Interviewer: What is the target, and where does the binder sit on it?

Designer: It is endonuclease YncB, a thermonuclease-family protein from Alphaproteobacteria. The site spans its hydrophobic N-terminal helix, a strand, a loop and another helix, mixing nonpolar and charged side chains. Every verdict on binding here comes from a prediction, and the structures too are computed rather than measured.

Interviewer: The target sequence is: MKKLLLILILGFLTSNTSFADSLRVVDGDTIVLNGEKIRFSGIDTPELKQTCMQEDQEVGCGMSAKMLLVKKIGNNTPKCISEGKDVYKRTLAECFVNGESLSKFLVRSGYAFAYRKYSTKFVKDEEFARANKLGMWAMMFQYPWDFRKAS

The starting design, a 65-residue helical minibinder, is: DDDDDELDEDEKELLMELLQMIQDGADPNSPKFQMYAGAFLQNTAQFYYRNDPEFREFAQKLLAQ

Folding the sequences together gives this model.
């Protein structure tokens, strides 16, 4: 049973499935689309290895944010509106699937934070998530910028 | 230097962890497994298999055992 599952997974990994656009979700606020590295503007998500505490259990909130973004995109190709480049030459953008902002969705889910240092665009979406204790607002967590400083 | 912008070492490490959990018979209903599987669904595993010989060798060795 386990060996059969691994064989099926390897078959999937080796399959030559055609993707209309090359998309990889790196973490909750960074994607690579057709070779271009895009950072979602105005938000910050937990780092990929960042964990939180929920009811005395350690949970992978960085991986959860990534998973949520992957599921939200589904088989769609994001449409991104560029706002320039950062100092690391990543495209800063707001990206949309079916007319919905991915940044707004993540902030309202409680898995991204409004990055007030650079934008107030998503502050009300964050207030919504906090008021409804969604996502990380129901956990014990560090803000991503504090986690980066401690690491 | 970011010459390997297409590769992320944390992402690769976590993906290798998922494959090892599968080989070790992890409960597919466990929250940790479902989170890892959901995060790597779609293109990420295929991307690393195509573009990273180290990951490809790791995956192939795991199945040979």

It is our first incumbent, the design each round is built on and compared with. What does L7E do in the binder's first helix?

Designer: It comes out ahead in the prediction and is carried forward. L7 only grazes target R24, while E7 lies near target D27 and E47, like charges that hardly explain a gain. The benefit may lie elsewhere: binder D8 gains a salt bridge to target R24, and binder T44 a hydrogen bond to the backbone of target V25, though other contacts lapse.

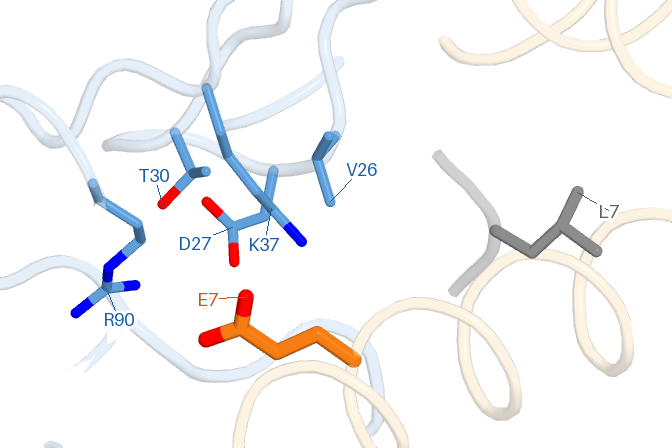
L7E near target V26, D27, K37 and R90, with the old binder laid onto the new pose, the old side chain gray, the new one orange and target residues blue. Throughout, dashed lines are the polar contacts of just the one model drawn; the text follows the consensus of the predictions, so the two can differ.

Interviewer: What about I22T, farther along that helix?

Designer: It is computed to be strongly unfavorable. I22 nestles against target L5, L6 and I9, and with threonine the binder has no reliable placement. A smaller, polar side chain probably covers this greasy patch poorly.

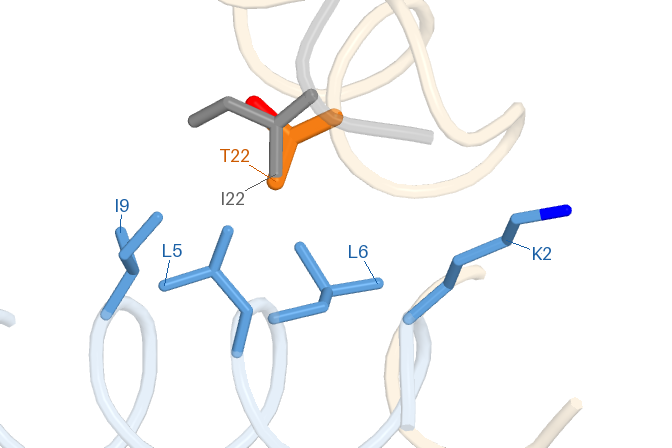
I22T beside target K2, L5, L6 and I9.

Interviewer: How does E7R+D10N+E11W+R50D fare?

Designer: It comes out far behind in the prediction, with no dependable pose. In the incumbent, D10 pairs with target K49, E11 with target R24 and K66, and third-helix R50 with target D21. Removing those salt bridges plausibly hurts, but no single edit can be blamed.

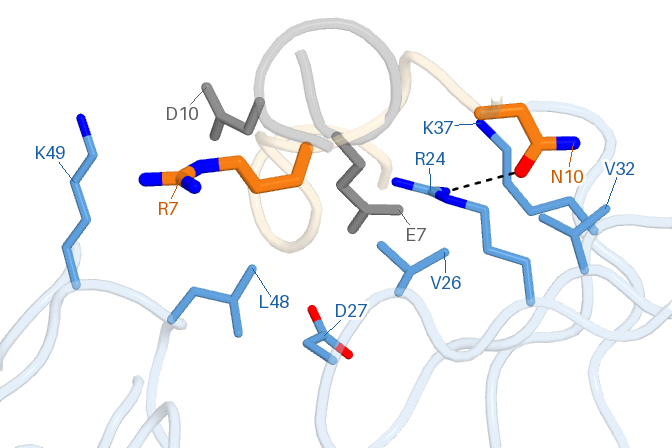
E7R and D10N with target R24, D27, K37, L48 and K49.

Interviewer: And G25Y+T44L+Q46W+Y49F, in a loop and the third helix?

Designer: The set is computed to be highly unfavorable, and its docking is uncertain. Beforehand, G25 skims target K2, T44 hydrogen-bonds to target V25 and K66, Q46 does so to target F12 and S15, and Y49 rests on target L10, L13 and T14. Lost hydrogen bonds or added bulk could be responsible.

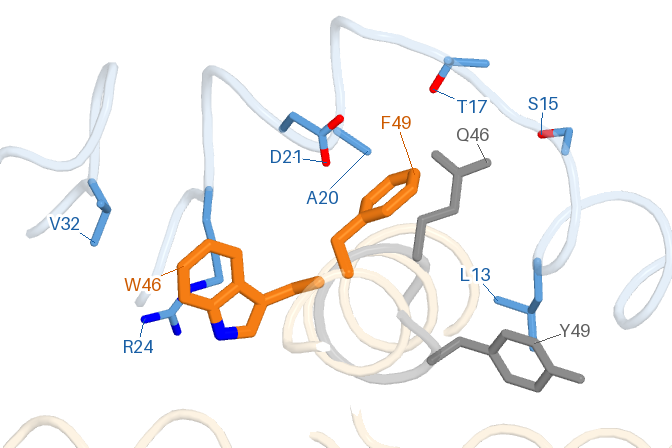
Q46W and Y49F, with the variant laid onto the earlier design's pose, near target L13, S15, T17 and A20.

Interviewer: What happens with A45M, in the third helix?

Designer: That comes out behind in the prediction. Methionine turns a faint touch on target L13 into real packing, and some contacts appear elsewhere, but binder T44 loses its hydrogen bonds to target V25 and K66. The longer side chain may nudge its neighbors out of place.

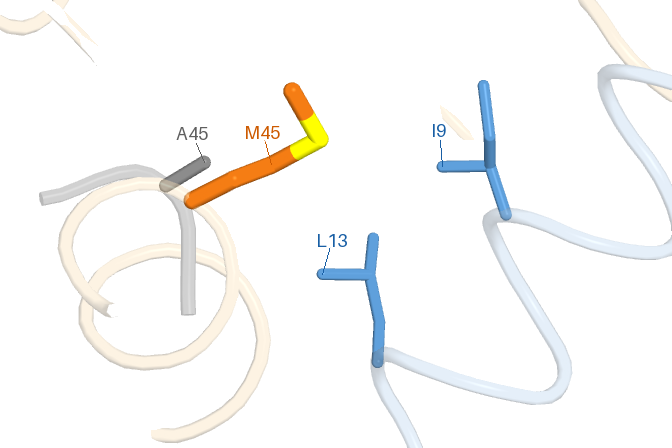
A45M next to target I9 and L13.

Interviewer: And A39S, in the second helix?

Designer: Serine is computed to be unfavorable. A39 fits against target K66 and M67, whereas S39 merely brushes target M63, and binder L14 and M35 lose their packing on that methionine. A hydroxyl seems ill suited to this largely nonpolar contact.

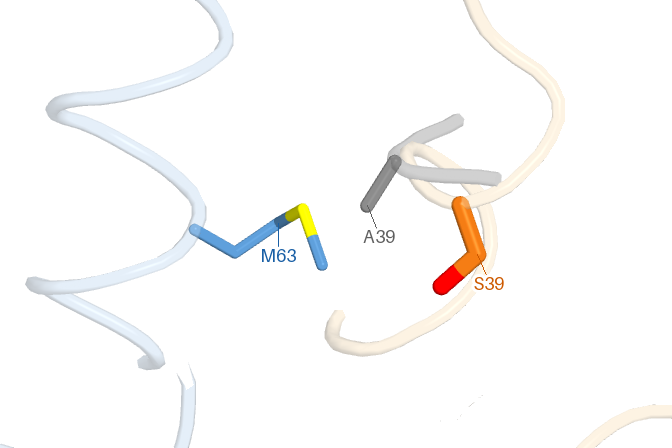
A39S near target M63, with the old binder laid onto the new pose.

Interviewer: Back at binder position 22, what does I22F give?

Designer: It comes out far behind in the prediction. Isoleucine's fit against target L5, L6 and I9 gives way to an unresolved pose. Since threonine and phenylalanine both fare badly, the patch probably selects for shape as well as hydrophobicity.

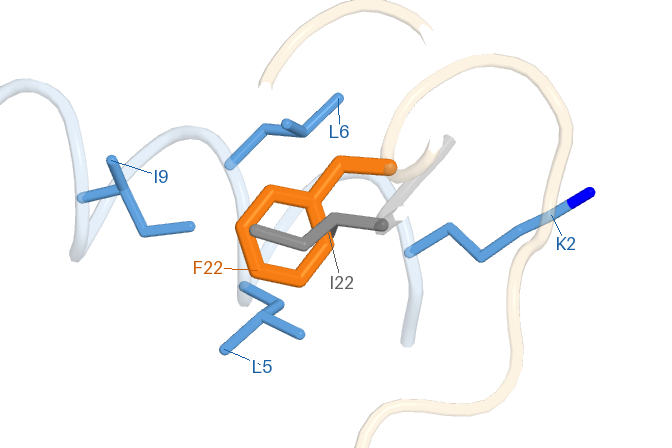
I22F beside target K2, L5, L6 and I9.

Interviewer: How about L14M, in the middle of the first helix?

Designer: This edit is computed to be unfavorable. Methionine keeps leucine's contacts with target L48 and M63 and adds target K49, but binder M35 leaves target S64, and binder Q42 leaves target V70 and G74. The more compact leucine may seat the whole binder better.

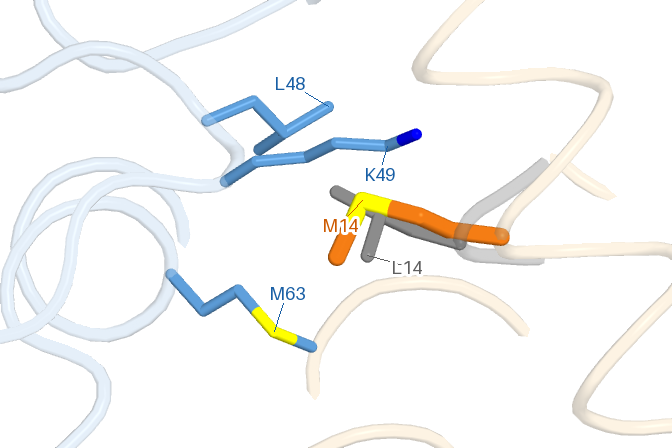
L14M among target L48, K49 and M63.

Interviewer: And D10W, a turn earlier?

Designer: Tryptophan comes out far behind in the prediction, leaving no trustworthy complex. D10 lies against target K49 and forms a salt bridge with it. A bulky, neutral ring may be a poor substitute for a small acid beside that lysine.

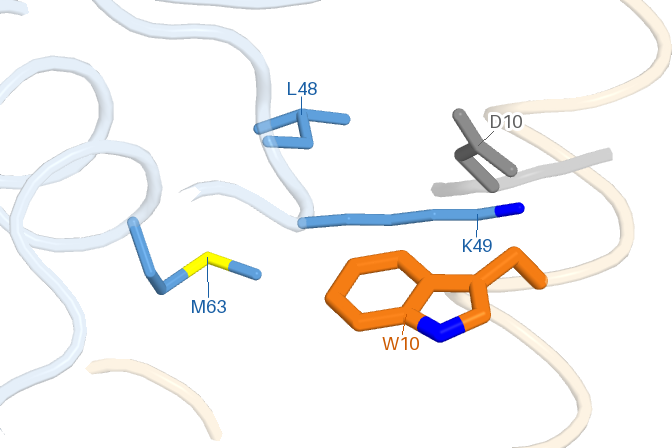
D10W with target L48, K49 and M63.

Interviewer: What does L63I do in the fourth helix?

Designer: It comes out about level in the prediction, so the incumbent stays. Both side chains lie on target L6 and L10, which suggests this contact tolerates either branching pattern.

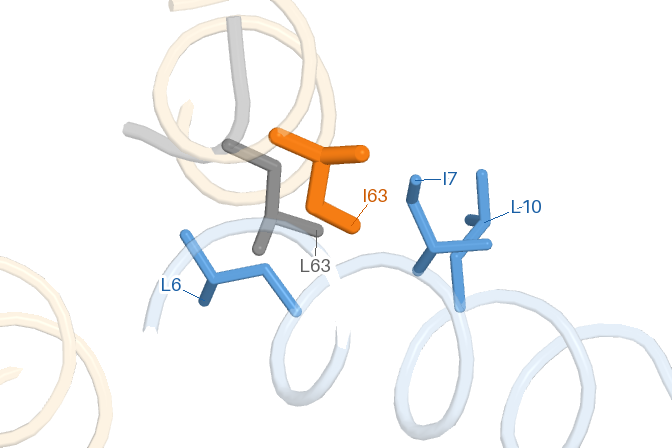
L63I alongside target L6, I7 and L10.

Interviewer: What about Y48T, in the third helix?

Designer: It is computed to be very unfavorable, with no convincing placement. Y48 makes only glancing contact with target R24, so the contacts don't explain the size of the loss. The ring might support the binder's fold, and threonine tends to suit helices poorly.

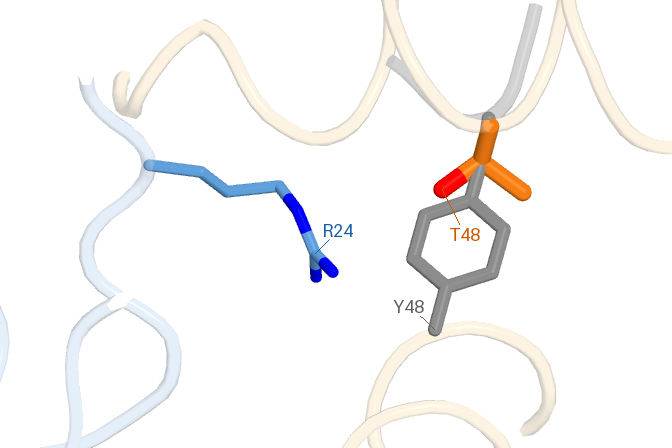
Y48T near target R24.

Interviewer: And L18F, in the first helix?

Designer: It comes out far ahead in the prediction and joins L7E in the incumbent. Neither side chain touches the target consistently here, and the one gain is binder A45 settling on target L13. That explains little, though the ring could improve packing within the binder.

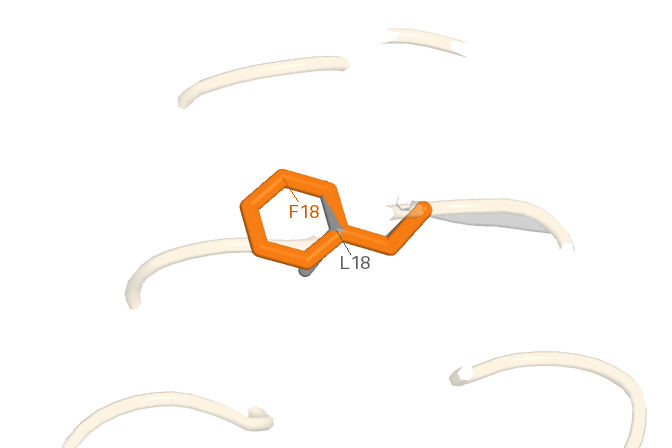
L18F, with no target residue close enough to be drawn.

Interviewer: How does the round with E11V+E13W+F40E+Q46M go?

Designer: Together they are computed to be strongly unfavorable, and no clear pose emerges. The edits remove the acids pairing E11 with target R24 and K66, and E13 with target K49. They also put a charge where loop residue F40 covers target M63 and K66, and remove the Q46 amide that bonds to target T17. Any of these could contribute.

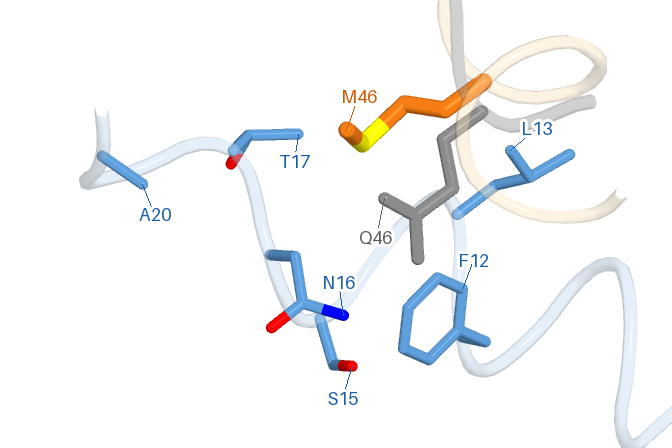
Q46M with target F12, L13, T17 and A20.

Interviewer: What about D3E, in the binder's N-terminal loop?

Designer: It is computed to be roughly neutral and is not kept. D3 has no lasting contact, while E3 reaches a salt bridge with target R148 but also approaches target E47. Attraction and repulsion may cancel.

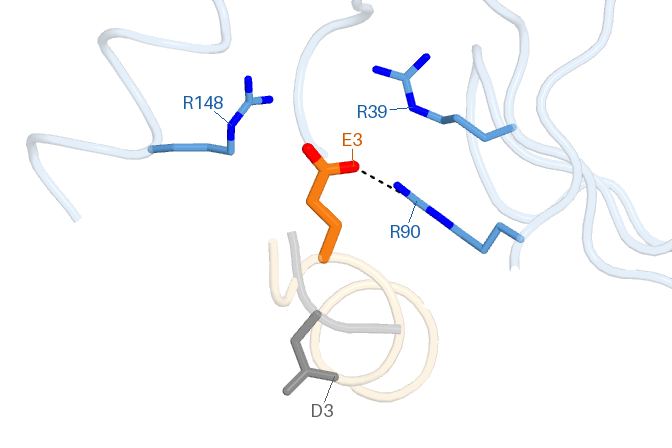
D3E near target R39, R90 and R148.

Interviewer: And D3E+Q23A+M35L+L41T?

Designer: This set comes out far ahead in the prediction, and all four edits enter the incumbent. E3 now rests on target Y88. A23 still grazes target K2 but drops glutamine's faint touch on target L6. L35 covers target G60, M63, S64 and M67, just as methionine does. Loop residue 41 goes from skimming target I9 and F12 to packing against target V70, while binder Q42 shifts from target V70, G74 and N75 to the backbone of target L8. That rearrangement may help, but only D3E has been seen alone, and it is neutral.

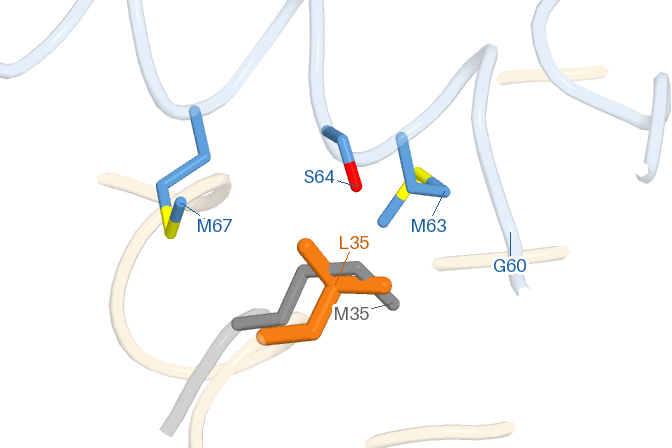
M35L against target G60, M63, S64 and M67.

Interviewer: What does D10E do to this incumbent?

Designer: It comes out about even in the prediction, so D10 stays. Glutamate still lies against target K49, but loses the salt bridge and the contact with target L48, and nears target E47. Binder L14 and Q46 gain contacts that may compensate. The trouble with tryptophan here is therefore probably more than a missing salt bridge.

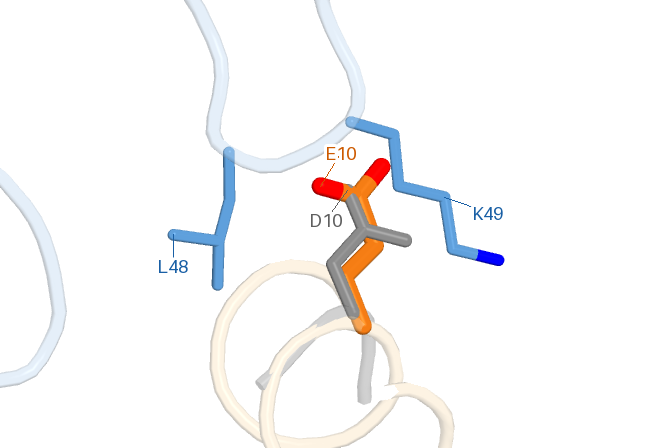
D10E beside target L48 and K49.

Interviewer: How about E11F+D24Q+A45V+L62I?

Designer: The combination is computed to be heavily unfavorable, without a credible pose. In the incumbent, D24 and L62 hardly reach target K2 and L6, respectively, and A45 sits on target L10. E11 bridges target R24 and K66, which phenylalanine cannot do with charge. That makes E11F a suspect, though it is not isolated.

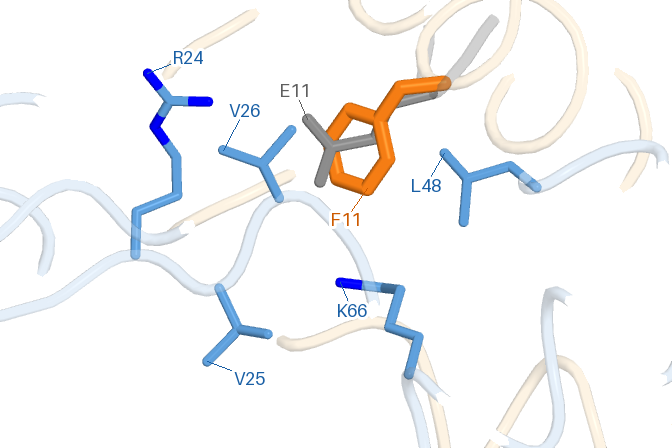
E11F among target R24, V26, L48 and K66.

Interviewer: Which design is best overall?

Designer: The one carrying D3E+L7E+L18F+Q23A+M35L+L41T, which comes out far ahead of the start in the prediction and has a confidently modelled interface. Its sequence is: DDEDDEEDEDEKELLMEFLQMIADGADPNSPKFQLYAGAFTQNTAQFYYRNDPEFREFAQKLLAQ

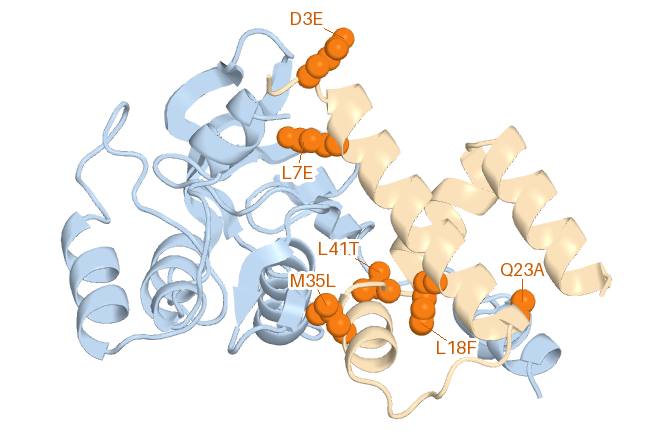
The whole final complex, with the target pale blue, the binder pale orange and side chains that differ from the start as orange spheres.

Interviewer: So what does this target want from a binder?

Designer: The predictions favor closely fitted nonpolar side chains on two patches. On the target's N-terminal helix, binder I22 covers target L5, L6 and I9, and binder position 63 accepts leucine or isoleucine. Phenylalanine is preferred at binder position 18, and reaches target I9 in the final complex. Around target M63, K66 and M67, the interface rests on binder L14, L35, A39 and F40, with leucine preferred to methionine at 14 and alanine to serine at 39.

The favored design also meets the target's basic residues with acids: binder D8 faces target R24 and K37, binder E11 target R24 and K66, binder D10 and E13 target K49, and binder E7 target R90. Either acid serves at position 10. Every variant replacing E11 falls far behind, though always with other edits present.

On the binder, the predictions argue against threonine or phenylalanine at 22, tryptophan at 10, methionine at 45 and threonine at 48, and against stripping several salt bridges or hydrogen bonds at once.